Q: The target is a bacterial addiction module antitoxin.

Target sequence: MPLKTTKFALQVHLKSDQQQLASLEAALEEGDAKSVAVALGDIARAKGMSAVAKDSGLTREALYKALSEKGDPKLSTLFSVVTALGLKVSIAA

Starting minibinder: QLEEAILAVRNKNGNIVPLPPEMQREFRENGYPPPEAAEYAQKEDEYELFLVYRLPDGRYLLHNLDTGEAREITAEELAEYGFYDYRIV

The two are predicted to dock like this:
């Protein structure tokens, strides 16, 4: 018998929005492109890669590759993905 | 013994099946699904990708990568989905 998916079950099995953002922030602080791509990928997979690809203007295959640990996306790709995820980039001094 | 995440696709019969071992190896090495996964799908230009993975507490999740939906599944359901010799060590 298949188990129903609930909002609570998703929270138990997947990182929270706060945990995902914290991981992304840590990757950005470290300055490691691989870690940033992976952290964005975690957020995108939780939201759904089809919607993110559509909203970012990428093919699903390009998105999977760009947000992998071997990905090194162009800045334009990065901003398209960030925007598609509903996130904002700001710079602090 | 922990199982690694298994990449799967919805095939032409509508069943969710694991991709061949070579593609699992490519996925683990590269961190993204091989483009050849589309050959196993119901639609060449539009297909569903899944990850099946084991939680730390021993439960299994089926995660639809394209929708973001995830649900718990049993070992019996995994067998029903056609997971055969692709259960990897």
């Amino acid at each position: 018998m298949p188990l129903k998916t609930t909002k609570f079950a998703l929270q138990v099995h997947l990182k929270s929005d706060q945990q995902q953002l914290a991981s992304l922030e840590a990757a950005l602080e470290e300055g490691d492109a691989k870690s940033v791509a992976v952290a964005l990928g975690d957020i995108a997979r939780a939201k759904g890669m089809s919607a993110v690809a559509k909203d970012s203007g990428l093919t699903r295959e390009a998105l999977y590759k760009a947000l992998s640990e071997k990905g090194d996306p162009k800045l334009s790709t990065l901003f398209s993905v960030v925007t598609a995820l509903g996130l904002k980039v700001s710079i602090a001094a | 013994q922990l199982e690694e995440a298994i990449l799967a696709v919805r095939n032409k019969n509508g069943n969710i099946v694991p991709l061949p071992p070579e593609m699992q190896r490519e996925f683990r090495e590269n961190g993204y699904p091989p483009p050849e996964a589309a050959e196993y799908a119901q639609k060449e230009d539009e297909y569903e990708l899944f990850l099946v993975y084991r939680l730390p507490d021993g439960r299994y999740l089926l995660h639809n990568l394209d929708t973001g939906e995830a649900r718990e599944i049993t070992a019996e359901e995994l067998a029903e989905y056609g997971f055969y010799d692709y259960r990897i060590v």

A: Every structure and every effect on binding here is a computed prediction, not a measurement.

Q: The first candidate puts methionine in place of the binder's Glu29, in helix 1, and arginine in place of Leu55, in strand 3. Glu29 grazes target Lys70, and Leu55 rests against target His13. Is this a predicted upgrade?

A: No, more of a sidegrade, so the start remains the working design. The pose shifts, Met29 still grazes Lys70, and Arg55 only brushes His13. New contact between binder Tyr47 and target Arg60 may offset the lost packing.

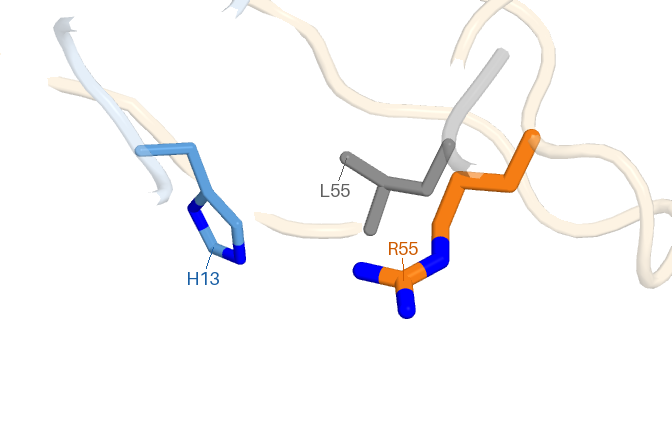
Arginine (orange) in place of Leu55 (gray), with target His13 (blue). In every panel, a dashed line is a polar contact in that particular model; the text follows the consensus of the predictions, so the two can differ.

Q: The binder's loop residue Asp66 forms backbone hydrogen bonds with target Met49 and Ser50, a salt bridge with Arg60 and a hydrogen bond to Tyr64. Which way does predicted affinity move with isoleucine in its place?

A: Sharply downward, and no reliable pose emerges. This polar site probably needs both the charge and the shape of aspartate.

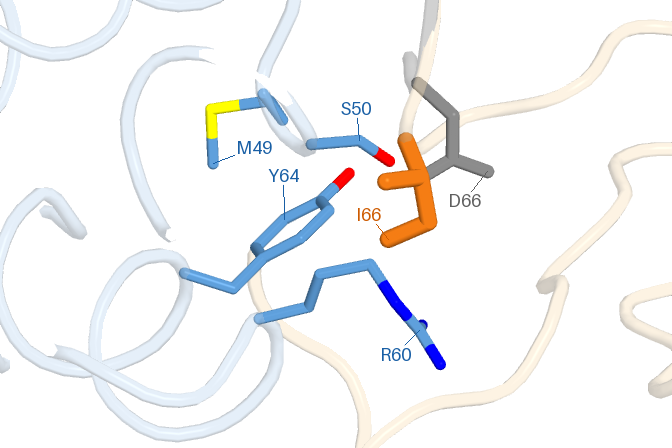
Isoleucine in place of Asp66, with target Met49, Ser50, Arg60 and Tyr64.

Q: Is proline in place of Tyr47, a loop residue whose backbone hydrogen-bonds to target Arg60, likely to strengthen binding?

A: No, it is predicted to be neutral and is not kept. Proline makes the same bond, presumably because a backbone carbonyl is available with either side chain.

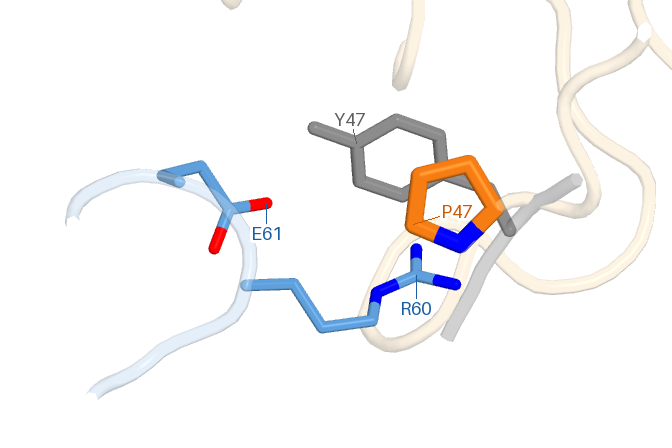
Proline in place of Tyr47, with target Arg60 and Glu61.

Q: Is modelled binding lower or higher with arginine in place of Glu29, which skims target Lys70?

A: Essentially the same, so glutamate stays. Arg29 makes a backbone hydrogen bond to Lys70, and binder Tyr47 leans on target Arg60, but neither seems to add much.

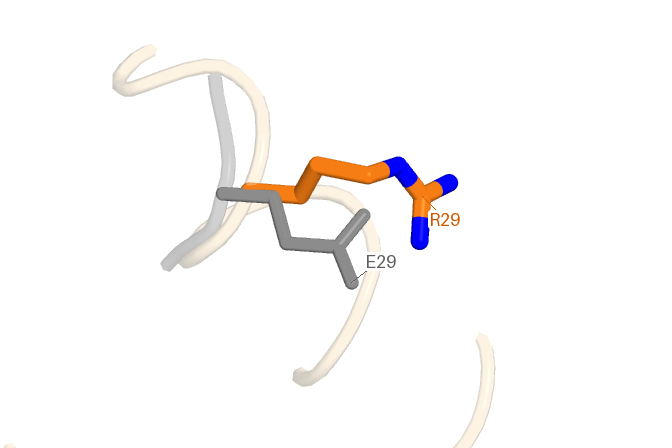
Arginine in place of Glu29, with no target residue close enough to show.

Q: Take arginine in place of Tyr32 and methionine in place of Leu65, both in loops. Tyr32 touches target Tyr64, Lys65 and Ser68. Leu65 touches target Arg45 and Tyr64 and shares a backbone hydrogen bond with Met49. Is the pair an upgrade?

A: Yes, a predicted upgrade, and it becomes the working design. In a shifted pose, Arg32 meets target Val38 and Ser68, while Met65 keeps leucine's contacts. Binder Tyr53 and Leu61 now reach target Leu14, and binder His63 reaches target Leu10. That added nonpolar packing may explain the gain, though neither change can be credited alone.

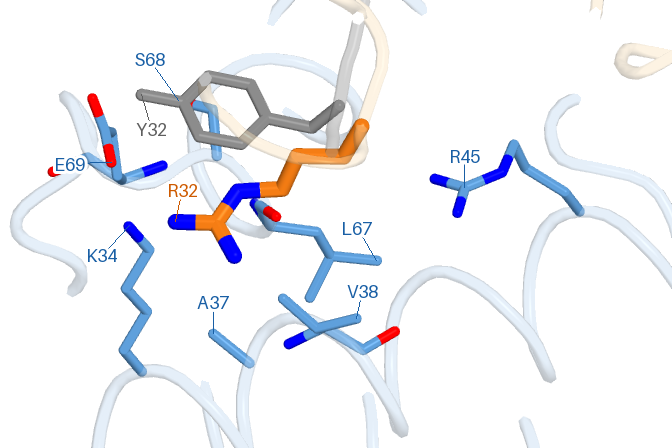
Arginine in place of Tyr32, with target residues including Val38, Arg45 and Ser68.

Q: Next come proline in place of Met65 and glutamate in place of Ala70, in strand 5. Met65 holds those contacts with target Arg45, Met49 and Tyr64, while Ala70 pairs its backbone with target Thr6 and touches Leu10. Where does computed affinity go?

A: Far downward, with no dependable pose. Proline lacks a backbone amide hydrogen to donate, and glutamate brings charge to a nonpolar contact, so either could be responsible.

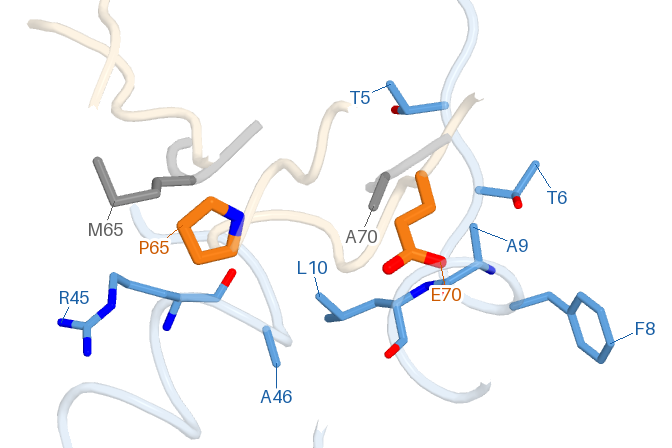
Glutamate in place of Ala70 and proline in place of Met65, with target residues including Thr6, Leu10 and Arg45.

Q: Is asparagine in place of Glu46, a loop residue without lasting target contact, expected to strengthen binding?

A: Yes, likely, and it is carried forward. Asn46 only brushes target Arg60, too little to explain the gain.

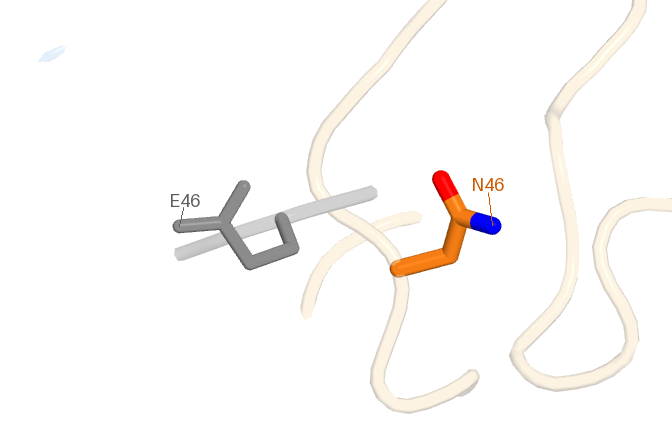
Asparagine in place of Glu46, with no target residue near enough to draw.

Q: Binder Leu51, in strand 3, has no consistent target contact. Is predicted binding lower or higher with glutamine in its place?

A: Higher, and the change joins the working design. Gln51 lightly touches target Arg45. A polar amide may be a better neighbor for that charge, though the contact is thin evidence.

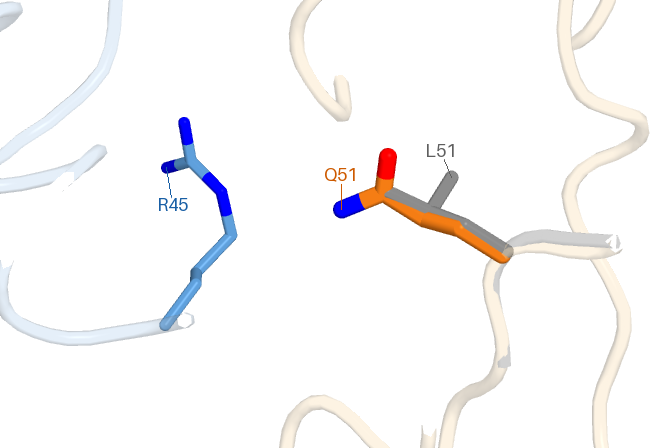
Glutamine in place of Leu51, with target Arg45.

Q: In the same strand, Leu49 rests against target Tyr64. Is phenylalanine in its place an upgrade?

A: No, a large predicted downgrade that leaves the pose uncertain. The rigid ring may be too bulky for the space beside Tyr64.

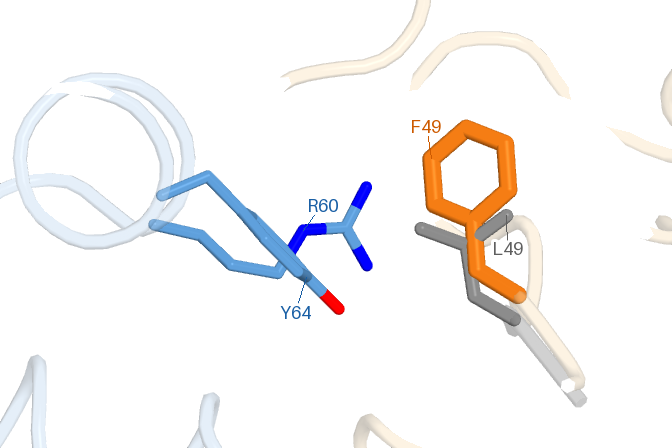
Phenylalanine in place of Leu49, with target Arg60 and Tyr64.

Q: Which direction does modelled affinity take with aspartate in place of Glu36, a loop residue salt-bridged to target Lys70?

A: Steeply downward. Asp36 holds no stable contact, probably because it is too short to bridge. The pose shifts, and although binder Pro33 gains target Tyr64, binder Leu2 loses target His13 and Leu14, and binder Asn30 loses target Glu69.

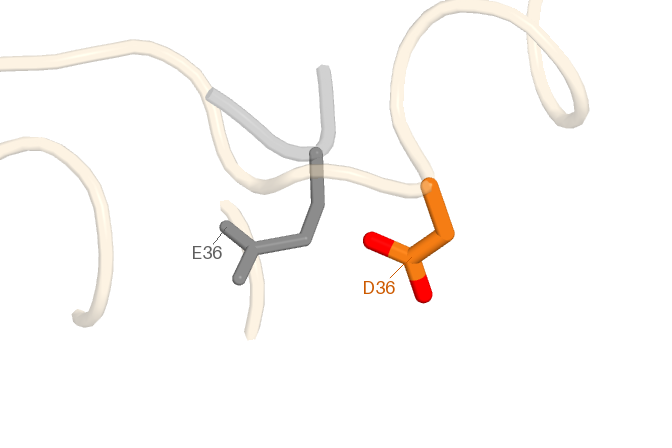
Aspartate in place of Glu36, with no target residue within drawing range.

Q: Binder Ala38, in helix 2, sits against target Glu61 and Tyr64. Is isoleucine in its place likely to strengthen binding?

A: No, it is predicted to weaken it greatly. Ile38 touches the same residues, but binder Leu2 loses target His13 and Leu14. Extra bulk at this close contact may disturb the fit elsewhere.

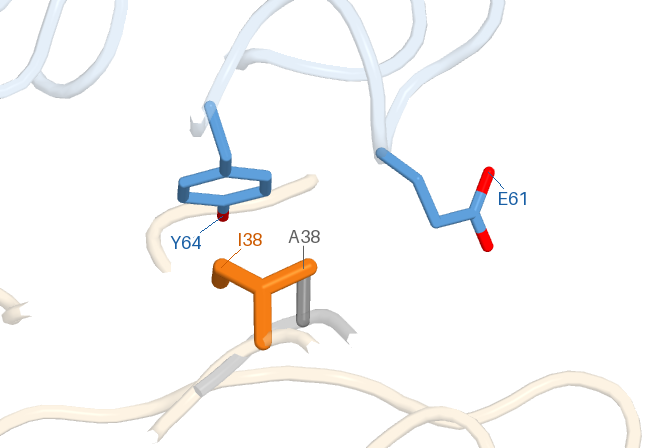
Isoleucine in place of Ala38, with target Glu61 and Tyr64.

Q: Its neighbor Ala37 makes no persistent target contact. Is computed binding lower or higher with valine in its place?

A: Higher, so Val37 enters the working design. It reaches target Tyr64, while target Glu61 gains packing from binder Glu39 and a hydrogen bond from binder Gln42. Added nonpolar surface against the ring plausibly helps seat this helix.

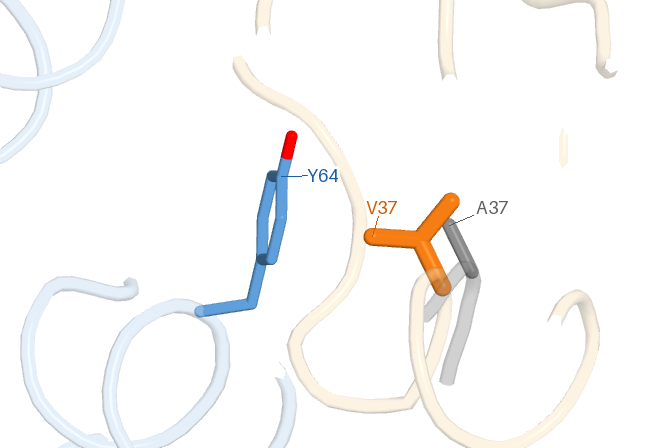
Valine in place of Ala37, with target Tyr64.

Q: In strand 4, Leu61 lies against target Ala9, His13 and Leu14. Is valine in its place an upgrade?

A: No, a predicted downgrade. Valine loses those contacts, apparently lacking the reach. The pose shifts and helix 2 trades partners, with binder Ala41 meeting target Tyr64 as binder Ala38 leaves it.

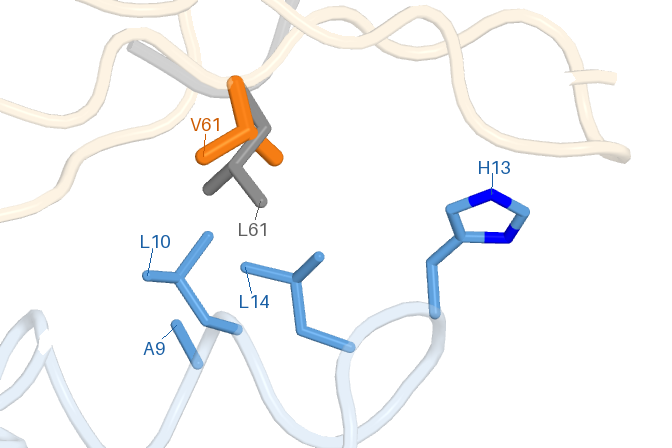
Valine in place of Leu61, with target Ala9, Leu10, His13 and Leu14.

Q: Which way does predicted affinity move with glycine in place of Ala38, which touches target Glu61 and Tyr64?

A: Downward. Gly38 loses both, and the binder resettles with its Phe27 against target Tyr64. Removing the methyl group probably costs packing and may loosen the helix.

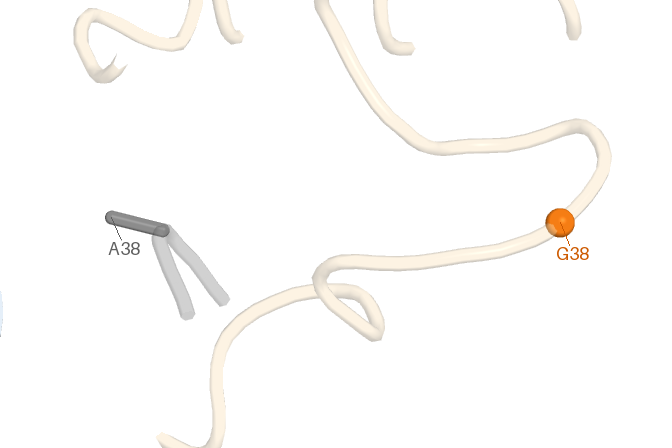
Glycine in place of Ala38, with no target residue close enough to show.

Q: Consider tyrosine in place of Pro33, a loop residue touching target Arg45, with serine in place of Glu72, which hydrogen-bonds from strand 5 to target His13. Are they likely to strengthen binding?

A: No, they are expected to weaken it. In a shifted pose, Tyr33 lies on target Glu61 and Tyr64, and Ser72 has no regular partner. Either the new ring or the lost bond could be the cause.

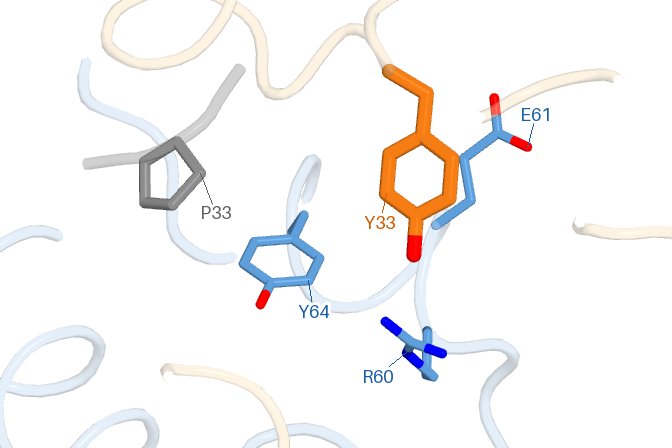
Tyrosine in place of Pro33, with target Arg60, Glu61 and Tyr64.

Q: Is modelled binding lower or higher with glutamate in place of Asp66, the partner of target Met49, Ser50, Arg60 and Tyr64?

A: Much lower. Glu66 keeps all those partners, including the salt bridge, but the pose shifts. Binder Glu39 loses target Glu61 and Lys65, and binder Asn30 loses target Glu69. Fitting the longer side chain seems to cost contacts elsewhere.

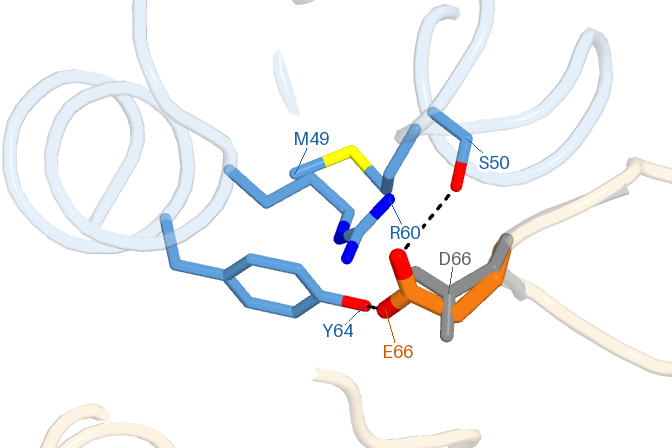
Glutamate in place of Asp66, with target Met49, Ser50, Arg60 and Tyr64.

Q: Is leucine in place of Ala38, against target Glu61 and Tyr64, an upgrade?

A: No, a large predicted downgrade. Leu38 finds no lasting contact, and the binder resettles much as it does with glycine. The site appears to suit a methyl group and little more.

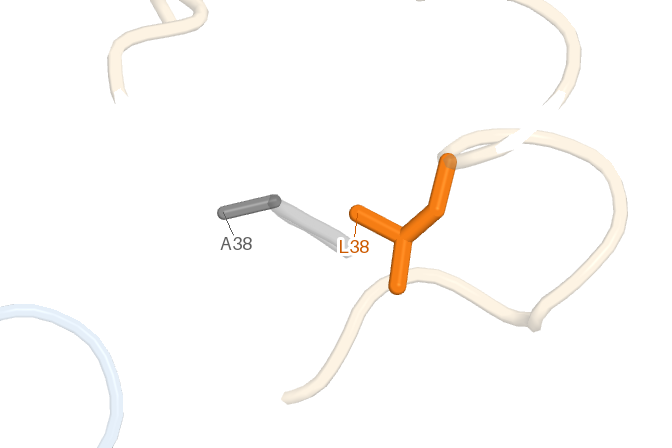
Leucine in place of Ala38, with no target residue near enough to draw.

Q: Where does computed affinity go with only alanine in place of Glu72, which hydrogen-bonds to target His13?

A: Downward. The bond disappears, and binder Leu55 also loses His13. Glutamate may help hold that histidine against the binder's sheet, which would also fit the candidate carrying serine here.

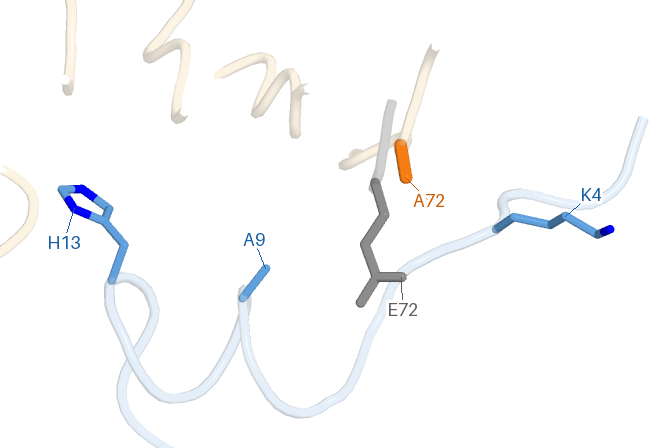
Alanine in place of Glu72, with target Lys4, Ala9 and His13.

Q: Which design comes out best overall?

A: The working design with Arg32, Val37, Asn46, Gln51 and Met65. It is predicted to bind far better than the start, with a confidently modelled interface.

Final sequence: QLEEAILAVRNKNGNIVPLPPEMQREFRENGRPPPEVAEYAQKEDNYELFQVYRLPDGRYLLHNMDTGEAREITAEELAEYGFYDYRIV

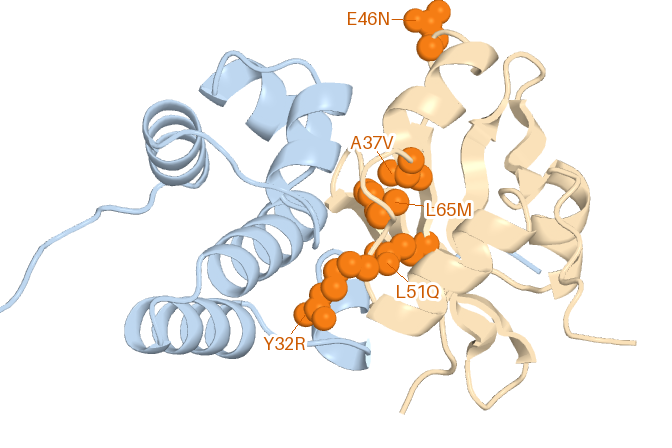
The final complex, with the target pale blue, the binder pale orange and side chains that differ from the start as orange spheres.

Q: What does this target want from a binder?

A: The predictions favor aspartate at binder position 66, facing target Arg60 and Tyr64, with positions 65 and 66 bonding to the backbone around target Met49. Around target Tyr64, they favor closely sized nonpolar binder residues: Val37, Ala38 and Leu49. Along the target's stretch from Ala9 to Leu14, they favor leucine's reach at binder position 61 and a hydrogen-bonding glutamate at 72.

They also favor the binder's Arg32 and Met65 as a pair, neutral amides at 46 and 51, and glutamate over aspartate at 36, although Glu26 is the binder's salt bridge to target Lys70 in the final model. Binder positions 29 and 47 tolerate the changes tried.

They disfavor extra bulk at binder positions 38 and 49, glycine at 38, shorter side chains at 61 and 72, Pro65 combined with Glu70, Tyr33 combined with Ser72, and replacing Asp66, even with a residue of the same charge.